Substitutions in a minibinder against a bacteriophage T5 protein

The target is the bacteriophage T5 Orf172 DNA-binding domain-containing protein.

Target sequence: MKTSVNNRKDNVSLLLDWIVSNKLDYTTTEGRERIINRYSLESTIKAYPNKLVDSKSFKDAHRFKIPQVMRALQLLCKREGVSHTIGYVYLITNPAYPGWVKIGASVDAETRLSQYQTYSPFRNYTLEYYVICLDYIALEDRVLRQFPNRNNEWVYANLEEVKQILEEQIDWRLKLLGK

Starting binder: MSRELRDDLRKLRRLLREAGEEDLARKLAEAEGKDIEAILDVLAEILKKVGSNPEIIDVVRRVYDRLKEEKRQ

Predicted starting complex, target first:
Amino acid sequence: MKTSVNNRKDNVSLLLDWIVSNKLDYTTTEGRERIINRYSLESTIKAYPNKLVDSKSFKDAHRFKIPQVMRALQLLCKREGVSHTIGYVYLITNPAYPGWVKIGASVDAETRLSQYQTYSPFRNYTLEYYVICLDYIALEDRVLRQFPNRNNEWVYANLEEVKQILEEQIDWRLKLLGK
Amino acid sequence: MSRELRDDLRKLRRLLREAGEEDLARKLAEAEGKDIEAILDVLAEILKKVGSNPEIIDVVRRVYDRLKEEKRQ
Repeated sequence: MKTSVNNRKDNVSLLLDWIVSNKLDYTTTEGRERIINRYSLESTIKAYPNKLVDSKSFKDAHRFKIPQVMRALQLLCKREGVSHTIGYVYLITNPAYPGWVKIGASVDAETRLSQYQTYSPFRNYTLEYYVICLDYIALEDRVLRQFPNRNNEWVYANLEEVKQILEEQIDWRLKLLGK
Repeated sequence: MSRELRDDLRKLRRLLREAGEEDLARKLAEAEGKDIEAILDVLAEILKKVGSNPEIIDVVRRVYDRLKEEKRQ
């Protein structure tokens, strides 16, 4: 039996309390985006009380806070007795594969995004779009199934068509429940 | 809502329109008719999209601080 004395106020616990007290609904796409955006706003402004705040600082905070938000949402789901695999679905292109879009899914968003952004001249991958979703493996599978012309995770379709289908599928469980 | 907050919100809408961000200005005006939480949501959108205009950023900070003061009542 673990007799933990670490009853610390870690950032995940504080974020959980913040989500509950602000009545933010993580089960919708709007709610999840709202959580990360508002957490990033507060983090950015608090980090620079007497300094210029800009969109780069906000984007950096946003990206670095995403793993904390994902952990908080996973813990919240566990406490509420629901089973969701919270993660990202993202869309990537490369000029070497014109007409193709890669559909990827991950819980390690910061490392994955950084890898695609960092190694560019020979491997010109572009992160075109991403969303935080409740069941990233199921969502990826549902989106891939819409594109019969594919090779594993790469689909032959224009980017806007893939975006539209991803957005239509992202909260499919909620749509079945009438939400 | 204090006069100072109303003045800063009006200034922010004007600066957004001058920067070509008509959609953000409209969202902000709509949020002002709702509640503090709606305004905070739009402030996050403004920072994400409009990051290099120091005058806009200064007003965003003042609005944020005033909203937090009103929320603490």

All structures and binding effects here are predicted by computation, and none comes from an experiment.

What happens when the starting binder, the current lead for now, takes D41→E and P54→I?

Prediction: Binding is greatly reduced. Binder D41, in helix 3, rests against target R34 and forms salt bridges with R34 and R38, while P54, in helix 4, has no stable contact. The mutant cannot be placed reliably on the target. Glutamate keeps the charge but is longer, so it may fit the arginines poorly, though losing the proline could also disturb helix 4.

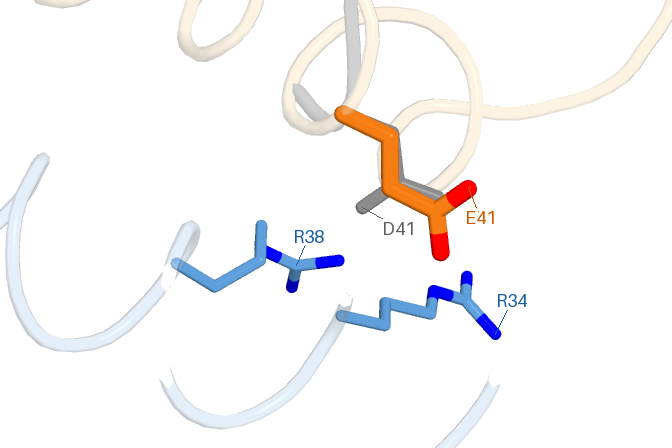
Binder D41→E beside target R34 and R38, with the old side chain gray, the new one orange and target residues blue. Dashes in these pictures mark polar contacts in a single prediction; the description keeps to bonds found in a majority of the models.

How does a mutant with E37→Q and L40→R fare?

Prediction: The pair is strongly deleterious, leaving the binding position uncertain. In the current lead, both helix 3 residues engage target R38, E37 through a salt bridge and L40 through nonpolar contact. Removing a negative charge and adding a positive one probably makes this surface inhospitable to the target's arginine.

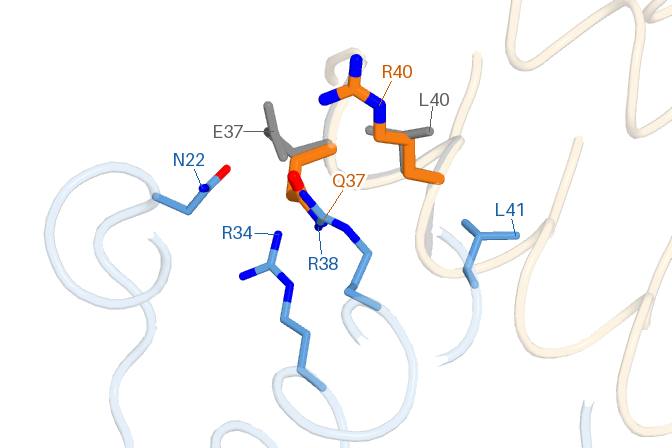
Binder E37→Q and L40→R near target R34, R38 and L41.

What is the effect of I57→M with R61→M in helix 4?

Prediction: Binding is severely impaired. Binder I57 touches target V53 and binder R61 lies against target Y48, both in a target loop. Methionine is flexible and lacks both isoleucine's branching and arginine's charge, but with no dependable model of the mutant complex, the cause is unclear.

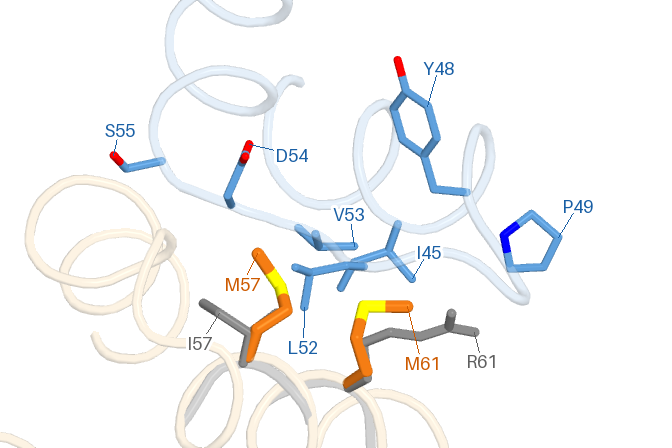
Binder I57→M and R61→M near target I45, Y48 and V53.

What follows from combining E37→Q with D41→V?

Prediction: Binding is sharply reduced, and no trustworthy arrangement emerges. These substitutions remove the binder carboxylates that pair with target R34 and R38. Neither glutamine nor valine can form a salt bridge, which suggests that charge pairing helps anchor helix 3.

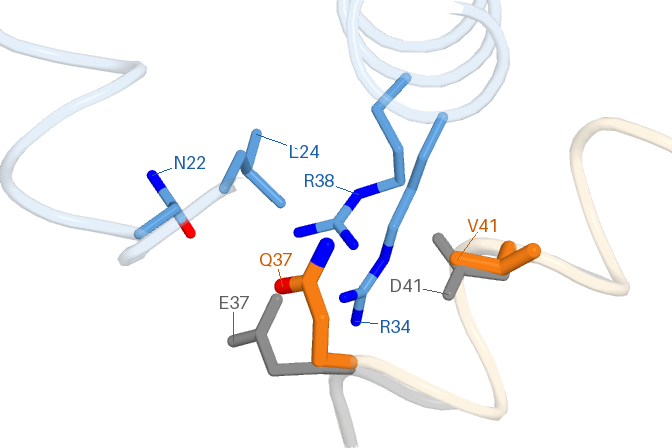
Binder E37→Q and D41→V beside target R34 and R38.

How does the binder respond to G51→F and I57→M?

Prediction: Binding is essentially unchanged. Binder G51, in a loop, has no lasting contact, whereas F51 reaches target D54, S55 and F58. Binder residue 57 trades target V53 for Y48. The binder shifts and its A44 leaves target L41, so gains and losses may cancel. The tolerance of M57 here casts suspicion on R61→M in the earlier pairing, without proving it responsible. The current lead stays.

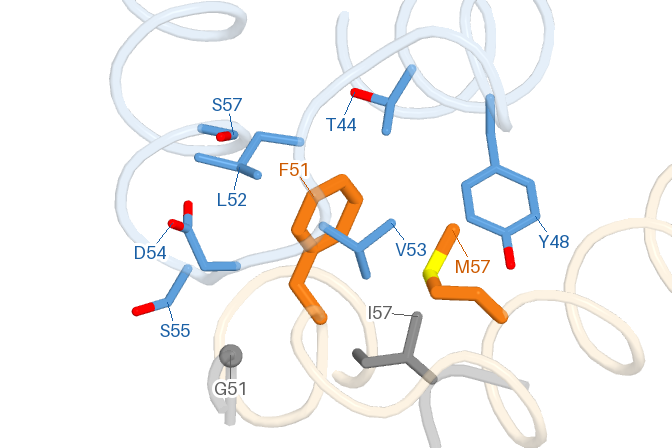
Binder G51→F and I57→M near target Y48, V53, D54 and S55.

What do L40→R and K48→D do in helix 3?

Prediction: They greatly impair binding, and the mutant has no well-defined placement. Binder K48 only grazes target N37, so it has little direct contact to lose. L40→R again puts a positive charge where leucine meets target R38, making repulsion plausible, although the new aspartate may contribute.

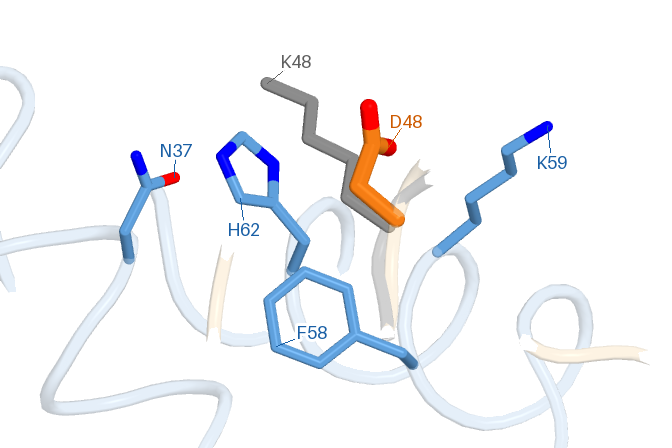
Binder K48→D near target N37, F58, K59 and H62.

What comes of introducing aromatic rings with K48→Y and R61→F?

Prediction: Binding is reduced. In a shifted complex, binder Y48 lies against target F58, K59, L176 and L177, makes a backbone hydrogen bond to S55, and hydrogen-bonds to the backbone of K175 and L176. Binder F61 exchanges target Y48 for I45, K51 and V53. These added contacts do not explain the decline, and they show that a busier interface need not be a better one.

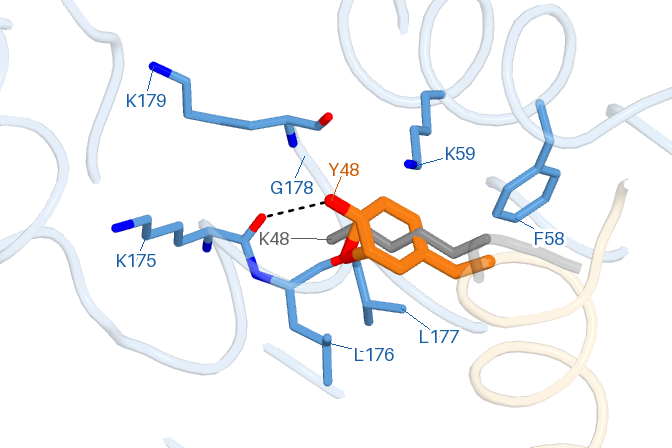
Binder K48→Y near target F58, K59, K175, L176 and L177.

What is the outcome of K48→M with D65→W?

Prediction: The pair improves binding. Where lysine merely brushed target N37, binder M48 meets target L174 and K175, and its backbone hydrogen-bonds to that of G178. Binder D65, in helix 4, had no persistent partner, but W65 covers target I45. As the binder repositions, its Y64 gains a hydrogen bond to target E42 and its K71 gains one to the backbone of target N22, while A44 loses target L41. Covering nonpolar surface with nonpolar side chains probably helps, though the credit cannot be divided. This mutant becomes the current lead, carrying both substitutions forward.

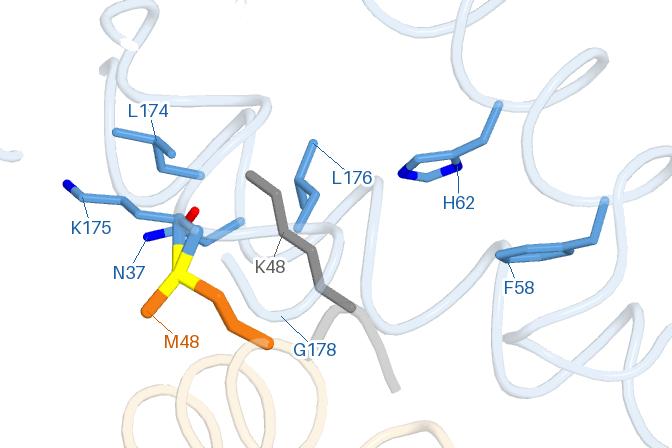
Binder K48→M near target N37, L174, K175 and G178.

How do M48→R and D58→E affect the current lead?

Prediction: They are deleterious. Binder R48 gives up methionine's contacts near the target's C-terminus, instead hydrogen-bonding to target N37 and touching F58. Binder E58, in helix 4, skims target Y48 just as aspartate did. The shift also brings binder E37 against target R38 and binder L47 against target F58. The new contacts apparently fail to make up for those of methionine.

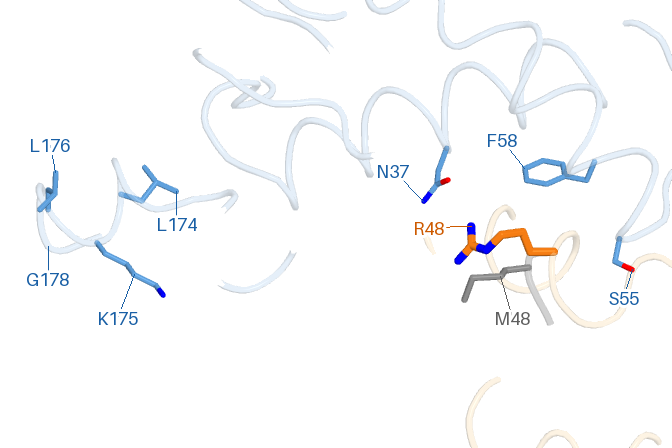
Binder M48→R near target N37, F58, L174 and K175.

What results from D58→A and R61→K?

Prediction: Binding is reduced. Binder A58 loses aspartate's marginal contact with target Y48. Binder R61 lies along target I45 and Y48 in the current lead, whereas K61 hydrogen-bonds to the backbone of target Y48 and K51. Since the charge at 61 is preserved, arginine's length and flat tip may matter, although the alanine could share responsibility.

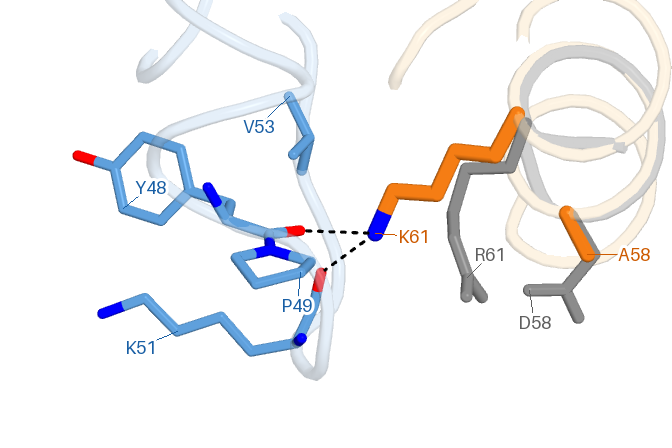
Binder D58→A and R61→K near target Y48, P49 and K51.

Where do M48→I and S52→R leave the binder?

Prediction: Binding is impaired. Binder I48 touches target H62 and L177 in place of L174, K175 and G178. In the binder's loop, S52 has only a faint contact with target D54, while R52 leans on target S55. The binder moves, its L47 trading target T44 for F58. Isoleucine is nonpolar too, so methionine's flexible, unbranched shape may count, unless the new arginine is the cause.

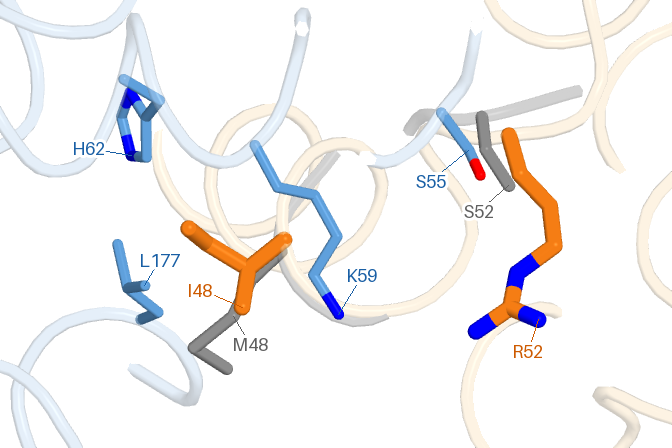
Binder M48→I and S52→R near target S55, H62 and L177.

What is expected of E37→K with V60→T?

Prediction: The mutant is strongly deleterious and cannot be positioned with any certainty. Reversing the charge of binder E37 probably turns its attraction to target R38 into repulsion, consistent with the losses in both mutants containing E37→Q. Binder V60, in helix 4, lies at the fringe of target L41 and I45, where a polar threonine may add to the cost.

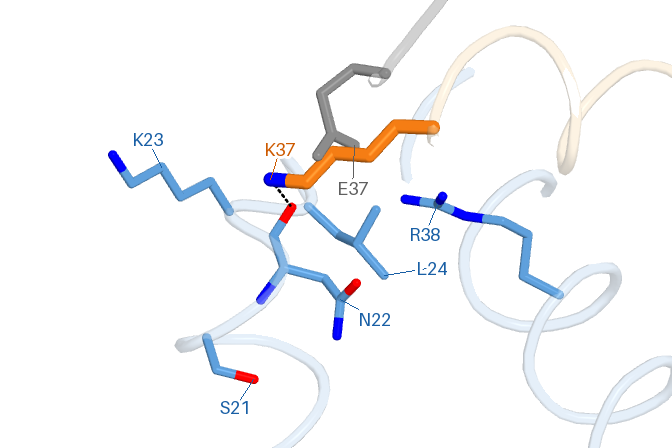
Binder E37→K near target N22, K23 and R38.

How does G51→W combined with I57→L compare?

Prediction: The combination is about neutral. Binder G51 scarcely reaches target V53, while W51 settles against target S55 and F58. Binder L57, however, does not maintain isoleucine's contact with target Y48. As with phenylalanine, a ring at 51 finds target surface, but any benefit may be offset by the substitution at 57. The current lead is retained.

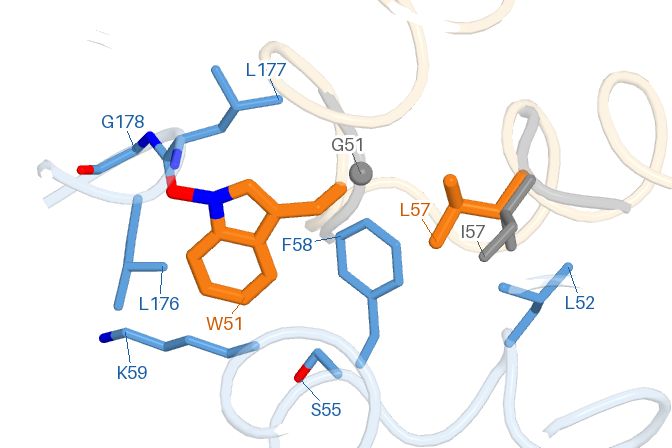
Binder G51→W and I57→L near target L52, S55 and F58.

What happens with M48→E and K71→R?

Prediction: Binding is greatly reduced, with no reliable model of the complex. Glutamate puts a charge where binder M48 meets target L174 and K175, recalling the poor showing of the aspartate mutant. Binder K71, in helix 4, hydrogen-bonds to the backbone of target N22 but sits near the like charge of target R38, and a bulkier arginine might fit less comfortably. Either substitution could be responsible.

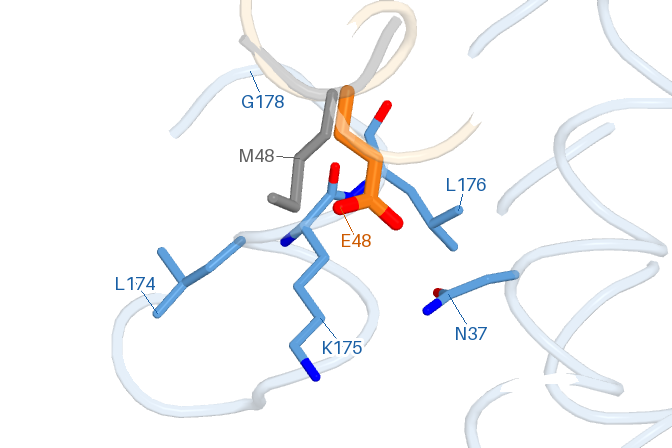
Binder M48→E near target L174, K175 and G178.

What is the effect of L43→E and V60→W?

Prediction: They severely impair binding, leaving the binder's location unresolved. Binder L43, in helix 3, rests on target L41, and V60 lies just at the edge of target L41 and I45. Glutamate would put a charge against this nonpolar patch, and tryptophan may crowd it or disrupt the binder's own core.

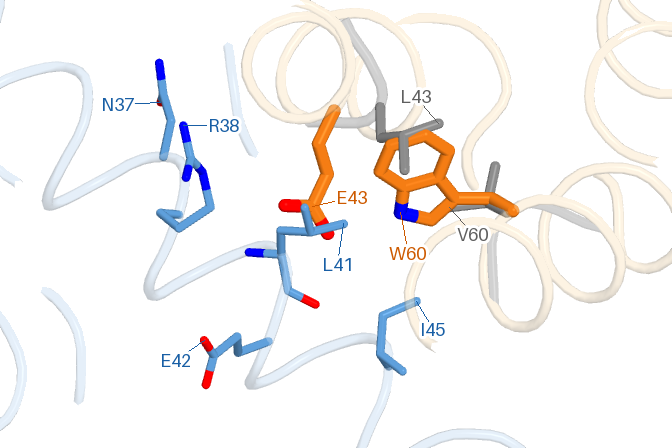
Binder L43→E and V60→W near target R38, L41 and I45.

How does a mutant with L47→F and K68→E fare?

Prediction: The pair is beneficial. Binder L47, in helix 3, contacts target L41 and T44, and the larger F47 keeps these while adding S40 and F58. Binder E68, in helix 4, loses lysine's salt bridge to target E42 and finds no regular partner. The complex shifts, bringing binder A44 against target R38 and L41, and binder M48 against target I66. Binder I57 loses target Y48, and binder K71 loses its hydrogen bond to target N22. Fuller nonpolar contact is a plausible source of the gain, though neither substitution is tested alone. This mutant becomes the current lead.

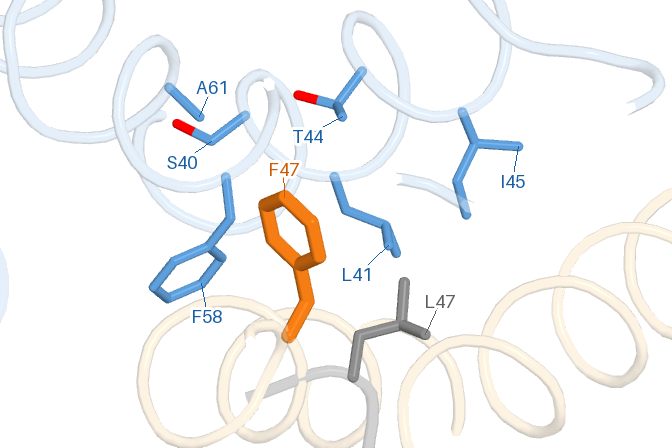
Binder L47→F near target S40, L41, T44 and F58.

The best design overall carries L47→F, K48→M, D65→W and K68→E. Its predicted binding is greatly improved over the start, and its interface is modelled with confidence.

Final binder: MSRELRDDLRKLRRLLREAGEEDLARKLAEAEGKDIEAILDVLAEIFMKVGSNPEIIDVVRRVYWRLEEEKRQ

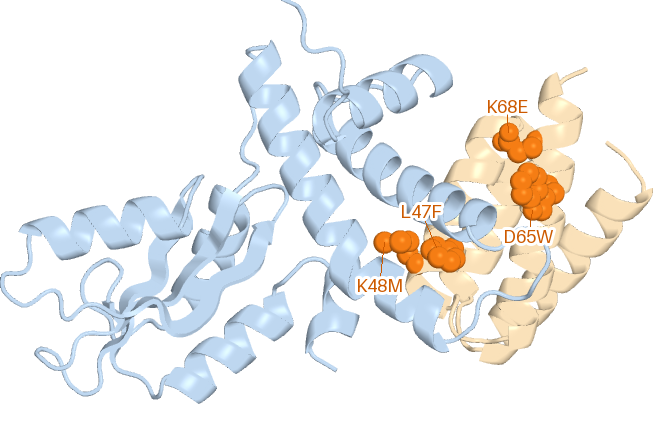
The final complex, with the target pale blue, the binder pale orange and side chains that differ from the start as orange spheres.

For this target, the predictions favor an acidic anchor beside a broad nonpolar surface. Binder E37 and D41 supply carboxylates for target R38 and R34, with leucine at 40 lying against R38. Binder L43, A44, F47 and Y64 surround target L41, with F47 extending to target F58 and Y64 hydrogen-bonding to target E42. Binder R61, Y64 and W65 cover target I45, so long or aromatic side chains appear to suit these positions. At 48 the predictions favor flexible methionine, which in the final model meets target H62, I66, W172 and R173, although its partners vary as the binder shifts.

The predictions argue against removing the acids at 37 and 41, lengthening D41, placing arginine at 40, putting charge at 43 or 48, altering V60 and replacing R61. Aromatic rings at 51 bring no net gain in the pairs tried, and the salt bridge from 68 appears dispensable. Because every mutant carries a pair of substitutions, these preferences for single positions remain inferences.